The target is an N-acetyltransferase from Clostridium.

Target sequence: MKIRLIEEHELNKVKSIYDNVVKEMNLRGLYNWNESYPNTEIIFKDISNKHLYGIEASGEIVAVATINDYAYDVYNDIAWQVDGPFLSFHRIAVSPSHRGKGYGRKMIDFVEEMAKEKKCNSIRISAYHKNENAVNLYKNLGYVHVGEMMSMRDIVEPFLCLEKSIM

Starting nanobody sequence: EVQLVESGGGVVQPGGSLRLSCAASGFILSRKASYWYRQAAGIERELIASINRDGDGIYVKSVKGRFTISRDNSENTMYLQMNSLRAEDTGLYYCATERRIPPEFGDNLHWGQGTLVTVSS

Predicted starting complex, target first:
């Protein structure tokens, strides 16, 4: 098992993972991901910026996440409890055929180690409020709900802002 | 105020070259990822090249090997060198840079006005 940057030629493999995850989410009534998001253009940009990471197991990409330090304007309205440099992860997805093997947790552990290496004080994330499985996972991993922001895309509903202090 | 101004478009023969410029003001270009898009008649805009904060360029298959994206930080300007131009490269070319809006929240780009490239035989 190896966690690494996704390469340009792997774009279609990553798109396939997202397509399968979106299909599964939509069957469960979650529509915050759809045909428009995450799309091929977003994946291309994440690869280009060297922000897209994947877990490779037995020559296959089994999980992906985008990791960056972007300070979006909407963050200014959130009562983050930890000041200073932060890292974020976005669009975390585990291939449906490889669920139940801890790859989601392994990716989050990798982000937390990267945050320590970069001397970040915290990790800041957001999660769609109806995605109870993801929200519960993050809370069980020590992430604290500190605020909400409203999506203006296809769904005008709250996204929970979660934060974890990095020692 | 963020502004992006493209220039360098024009009419060129197949096999020819053009260099497009994108002058940025109101922000430091090298602190954000930036992009070139093109729009042919009757088609939605498509991303064709990107340049990251480190200056690395990445391209879609249709232009890879023919186009080169670059940035001059002292001039706060991004470029697109277009070589071996073909009729299908005809279109309106836009530069764009990231806004401070998450991509899941809507259009997250600042756009220029576009510069027209016509490849005519």

Every structure and binding outcome here comes from computation, and none has been measured experimentally.

## Step 1: N52Q and E104D

For nanobody mutations N52Q and E104D, the predicted binding verdict is strongly unfavorable. In the starting design, Asn52 of CDR2 hydrogen-bonds to the backbone of target Ser48, while Glu104 of CDR3 hydrogen-bonds to target Tyr37 and forms a salt bridge with target Arg91.

Both mutations keep the functional group but change its reach, which may misalign these bonds. The variant has no reliable pose, and neither mutation can be singled out. The starting design remains the template, the best design so far and the basis for the next step.

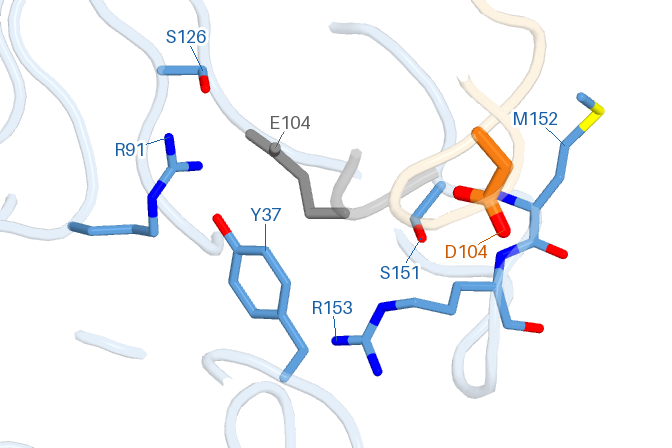
E104D overlaid on the template's pose near target Tyr37, Arg91 and Arg153, with the old side chain gray, the new one orange and target residues blue. Dashes in these pictures mark polar contacts in a single prediction; only those that persist from model to model count as bonds in the text.

## Step 2: N52F and I58L

With N52F and I58L, predicted affinity declines steeply from the template. Binder Asn52 and Ile58 both touch target Ser48, and Ile58 also rests against target Glu8 and Phe44. Leucine is a conservative replacement, whereas phenylalanine adds bulk and cannot form the amide's hydrogen bond. No dependable complex emerges, and both mutations are dropped.

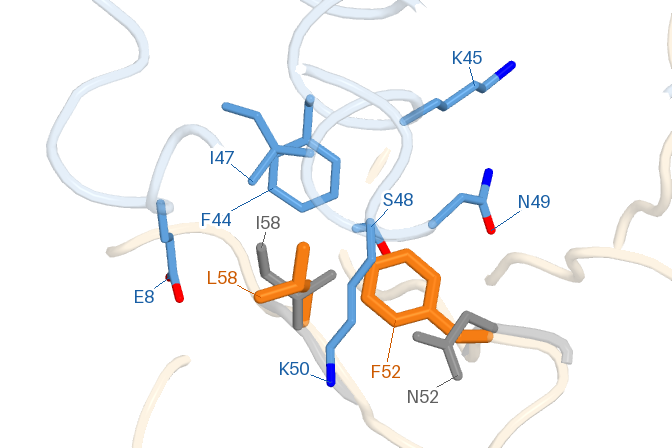
N52F and I58L overlaid on the template's pose near target Glu8, Phe44, Ser48 and Asn49.

## Step 3: I58E

With I58E, modelled binding holds steady. Binder Glu58 still touches target Ser48, but gives up packing against target Glu8 and Phe44 and brings a negative charge close to that glutamate. The contacts do not explain why this costs so little. The template keeps Ile58.

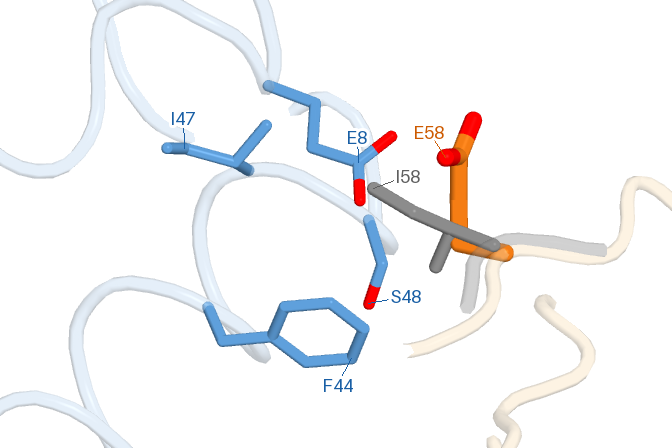
I58E beside target Glu8, Phe44 and Ser48.

## Step 4: E98R

Computed binding strength for E98R is far lower than for the template. Binder Glu98, in CDR3, lies against target Tyr70 and hydrogen-bonds to it. Arginine is longer and oppositely charged, and either property could be why the variant finds no convincing pose. Glu98 stays.

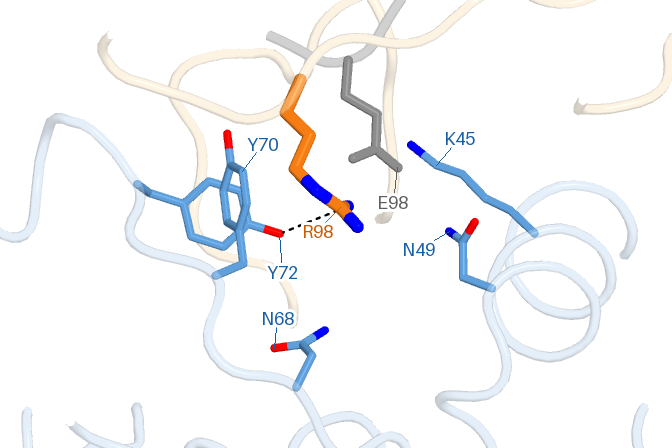
E98R among target Lys45, Asn49, Tyr70 and Tyr72.

## Step 5: E98L

Looking at E98L, the predicted verdict is strongly unfavorable, again without a reliable pose. Leucine puts a branched hydrocarbon where a carboxylate meets target Tyr70. Since a basic and a hydrophobic residue both fare badly, binder position 98 appears to prefer an acid. The template is unchanged.

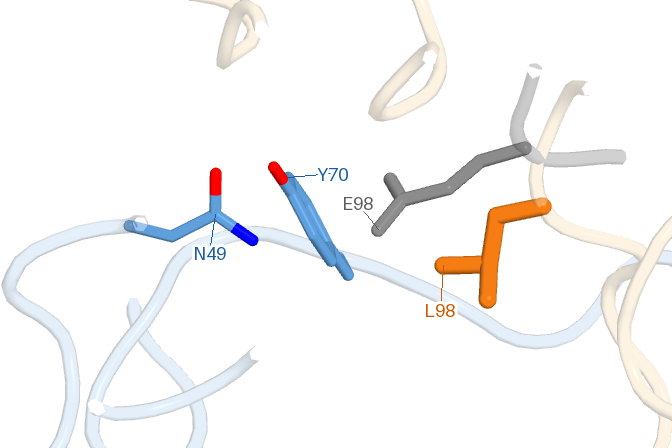
E98L with target Asn49 and Tyr70.

## Step 6: P103M

For P103M, expected affinity falls far below the template's. Binder Pro103 sits against target Tyr37 and Ile42, and its ring restricts the CDR3 backbone. Methionine is also nonpolar but much more flexible, so a loss of loop shape may explain why the variant cannot be placed with confidence. Proline is retained.

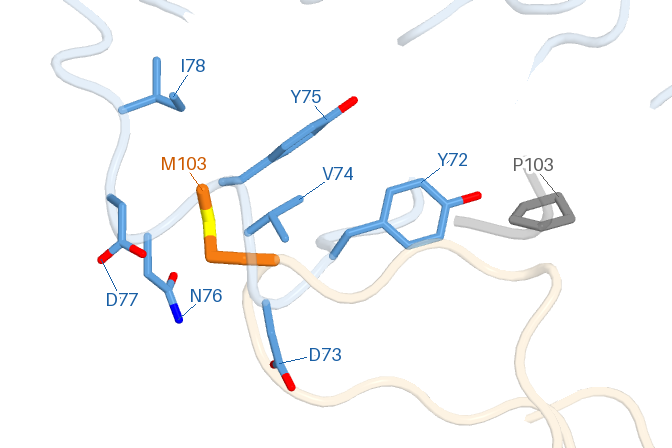
P103M overlaid on the template's pose near target Tyr72, Asp73, Val74 and Tyr75.

## Step 7: K32Y

With K32Y, predicted binding improves over the template. Binder Lys32, in CDR1, has no lasting contact, whereas tyrosine packs against target Tyr70 and hydrogen-bonds to the backbone of target Ala71. Its ring and hydroxyl probably suit a site offering both aromatic surface and exposed backbone.

Elsewhere, binder Ala33 and Tyr35 gain hydrogen bonds to target Tyr70 and Asn49, respectively, and binder Asp54 pairs with target Lys50. Some contacts with target Glu8, Phe44 and Ser48 are lost. K32Y enters the template.

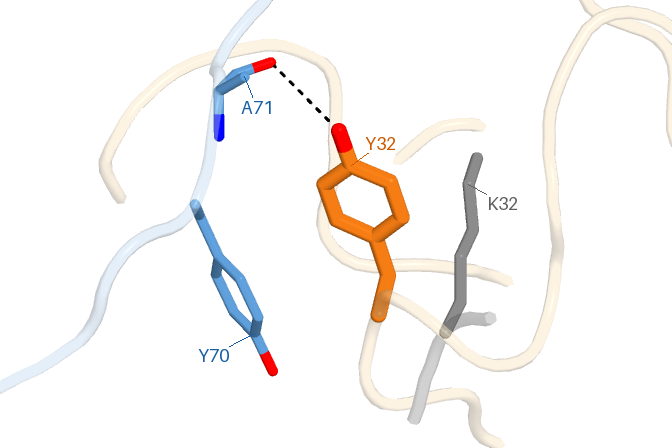
K32Y beside target Tyr70 and Ala71.

## Step 8: Y35W and H110L

Modelled binding strength with Y35W and H110L is much lower than for the template. In CDR1, Trp35 covers target Lys45 and Asn49 but lacks tyrosine's hydrogen bond to the latter. In CDR3, Leu110 loses histidine's hydrogen bond to target Asp73. The salt bridge from binder Asp54 also disappears. These polar losses plausibly matter, though the mutations' shares are unknown, and neither is kept.

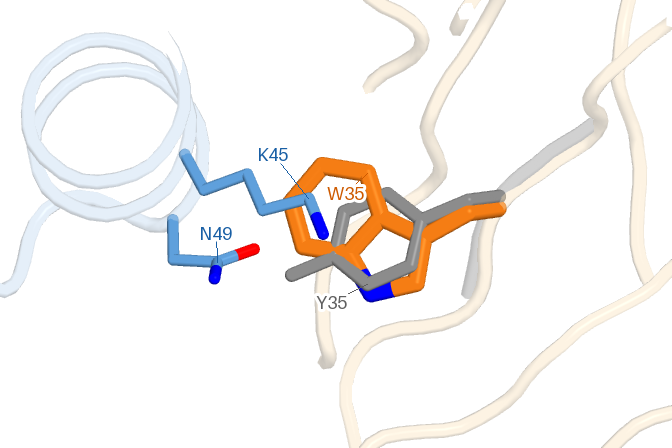
Y35W against target Lys45 and Asn49.

## Step 9: I58L and I101R

For I58L with I101R, the computed binding verdict is favorable. Binder Leu58 keeps the packing against target Phe44 and Ser48 and also reaches target Glu8. In CDR3, Arg101 trades isoleucine's contact with target Val74 for a salt bridge to target Asp73. Binder Ser50 also regains its hydrogen bond to target Ser48.

Either mutation could supply the gain, and both join the template. Leucine's acceptance here suggests that N52F is the likelier problem in step 2.

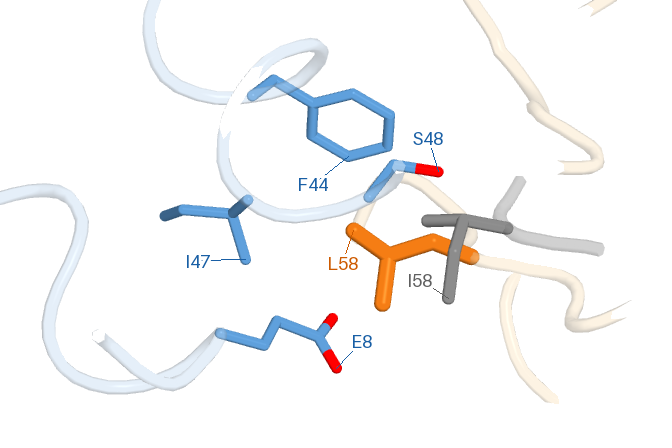
I58L with target Glu8, Phe44 and Ser48.

## Step 10: Y59V and F105L

With Y59V and F105L, predicted affinity declines. Binder position 59, in CDR2, only grazes target Glu8 and Phe44 with either side chain. Phe105 of CDR3 lies against target Val74, Met149 and Ser151, whereas leucine holds no stable contact. Losing the broad ring is the likelier cause, although the pair does not isolate it. Both are discarded.

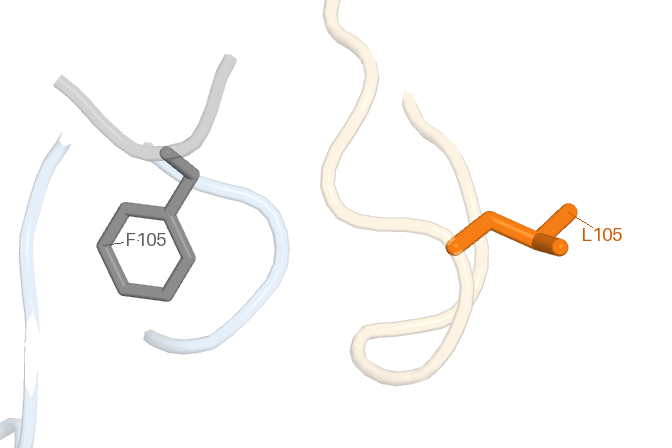
F105L with the old binder overlaid on the new pose and no target residue close enough to draw.

## Step 11: Y59L

With Y59L, computed binding stays about level with the template. Leucine merely brushes target Phe44, much as tyrosine does, which suggests that binder position 59 contributes little. Binder Arg53 and Glu104 pick up contacts without a clear benefit, and the template keeps Tyr59.

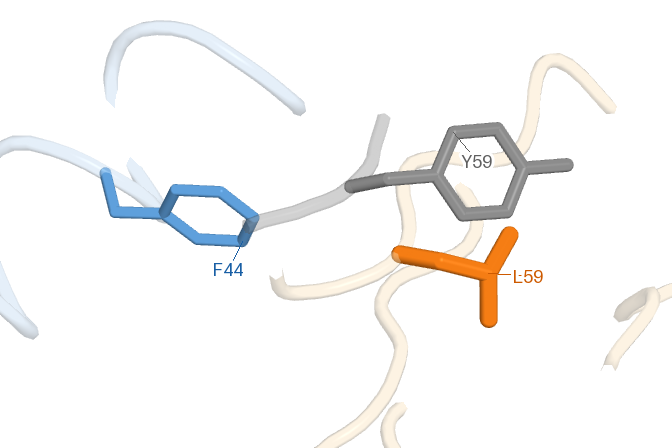
Y59L near target Phe44.

## Step 12: Y35A and F105L

Binding with Y35A and F105L is predicted to be far weaker. Alanine removes the ring that lies on target Lys45 and the hydroxyl that bonds to target Asn49, while leucine removes the ring beside target Met149. Weakening two separate patches may be why no trustworthy pose results. The template stands.

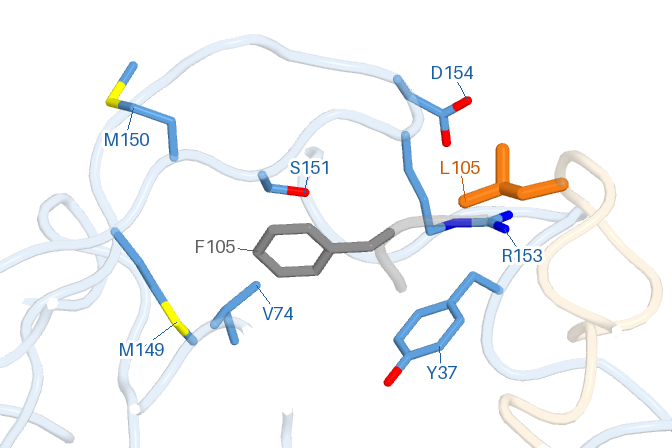
F105L overlaid on the template's pose near target Val74, Met149 and Ser151.

## Step 13: E104Q

Looking at E104Q, the modelled verdict is unfavorable. Binder Gln104 touches target Met152 but loses glutamate's salt bridge to target Arg91 and its contacts with target Tyr37. Neighboring Pro103 and Phe105 in the binder lose packing too. Because glutamine is nearly the same size, the charge is probably what matters. Glu104 stays.

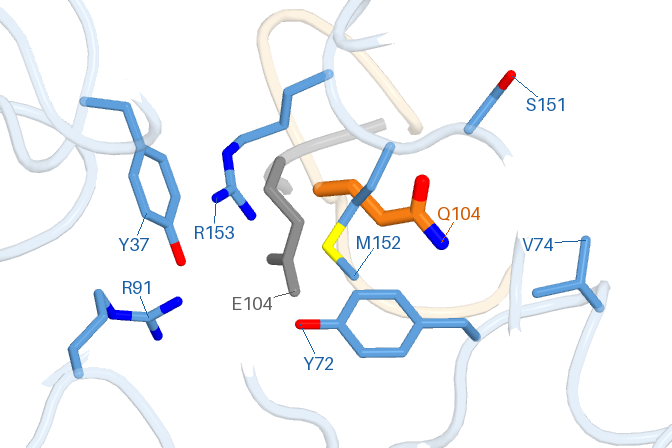
E104Q among target Tyr37, Arg91 and Met152.

## Step 14: R53H and P103Q

With R53H and P103Q, expected affinity drops sharply. In CDR2, the shorter, mostly neutral His53 loses arginine's salt bridge to target Asp69. Binder Gln103 gives up proline's contact with target Ile42 and only skims target Asp73, while binder Glu104 disengages from target Tyr37 and Arg91. This fits a role for proline in positioning the loop, though R53H may share the blame. Neither is carried forward.

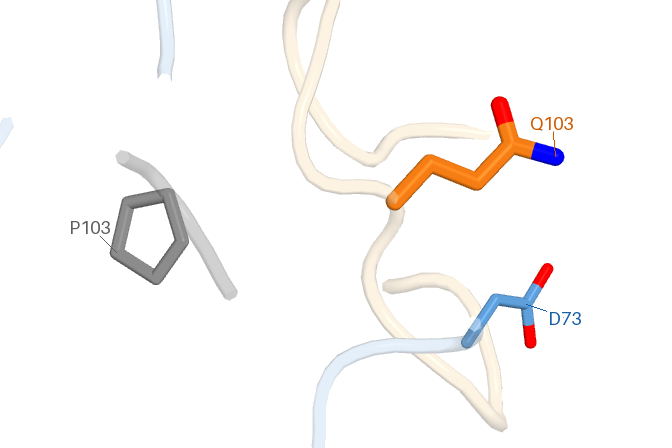
P103Q near target Asp73, with the old binder overlaid on the new pose.

## Step 15: E98D

With E98D, predicted binding improves over the template. Binder Asp98 still packs against target Tyr70 but lacks glutamate's hydrogen bonds to target Asn49 and Tyr70, so its own contacts do not explain the gain.

The shorter acid may let the loops settle differently: binder Arg53 now touches target Tyr70, binder Arg99 touches target Asp73, and binder Glu104 regains a backbone hydrogen bond with target Arg153. E98D joins the template.

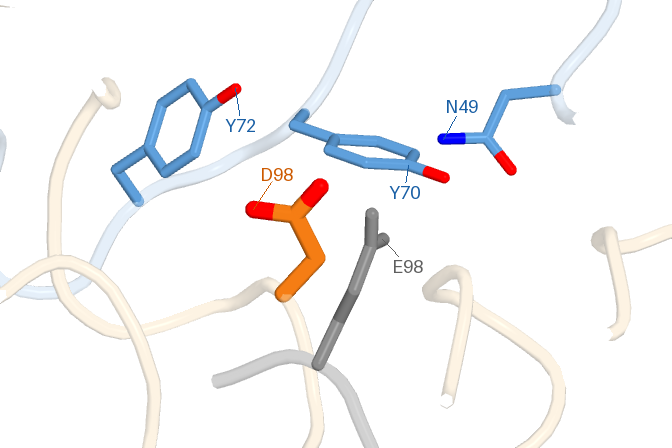
E98D with target Asn49, Tyr70 and Tyr72.

## Step 16: F105I

Computed binding strength for F105I is lower than for the template. Like phenylalanine, binder Ile105 touches target Met149, Ser151 and Phe159 and shares a backbone hydrogen bond with target Met152. However, binder Glu104 loses its backbone bond with target Arg153. A flat ring may fit better than a branched chain, though the contacts only partly explain the decline. Phe105 stays.

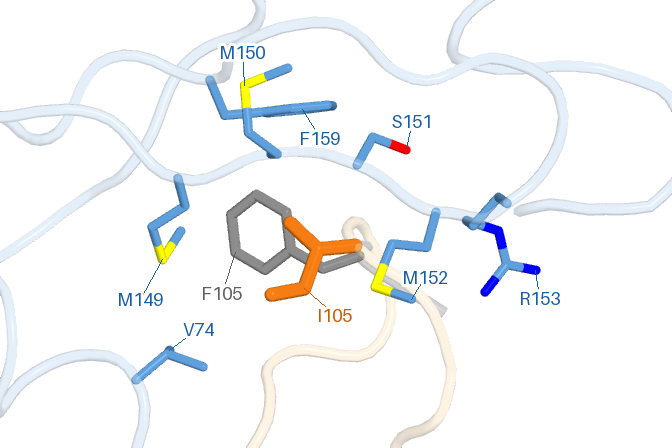
F105I beside target Met149, Ser151, Met152 and Phe159.

## What the predictions favor

The best design carries K32Y, I58L, E98D and I101R. It has a confidently modelled interface and is predicted to bind far better than the starting nanobody.

Final sequence: EVQLVESGGGVVQPGGSLRLSCAASGFILSRYASYWYRQAAGIERELIASINRDGDGLYVKSVKGRFTISRDNSENTMYLQMNSLRAEDTGLYYCATDRRRPPEFGDNLHWGQGTLVTVSS

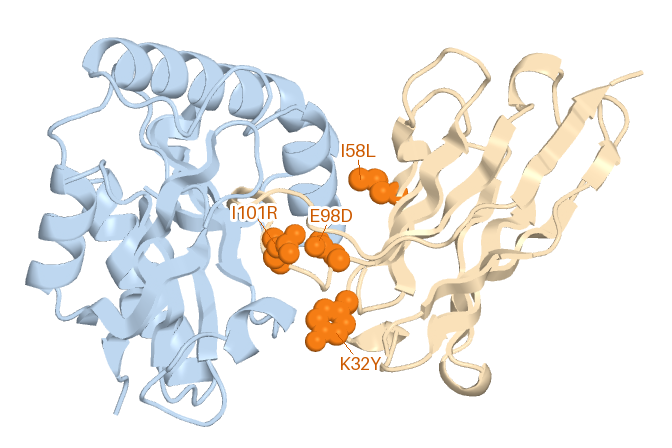
The final complex, with the target pale blue, the binder pale orange and the side chains that differ from the start as orange spheres.

Around target Asp69 to Val74, the predictions favor a binder with tyrosine at 32 and a short acid at 98, supported by Arg53 and His110. Binder Arg101 is favored only as tested with Leu58, and in the final complex it is Arg99 that forms the salt bridge to target Asp73.

Along the target helix bearing Phe44 to Asn49, they favor keeping the binder's hydrogen-bonding Tyr35 and Asn52, although both are varied only in pairs. Binder positions 58 and 59 are more tolerant.

At the tip of CDR3, they favor rigid Pro103 against target Ile42, charged Glu104 facing target Arg91, and aromatic Phe105 against target Met149 and Phe159. They argue against arginine or leucine at binder position 98, a flexible residue at 103, a neutral amide at 104 and an aliphatic side chain at 105.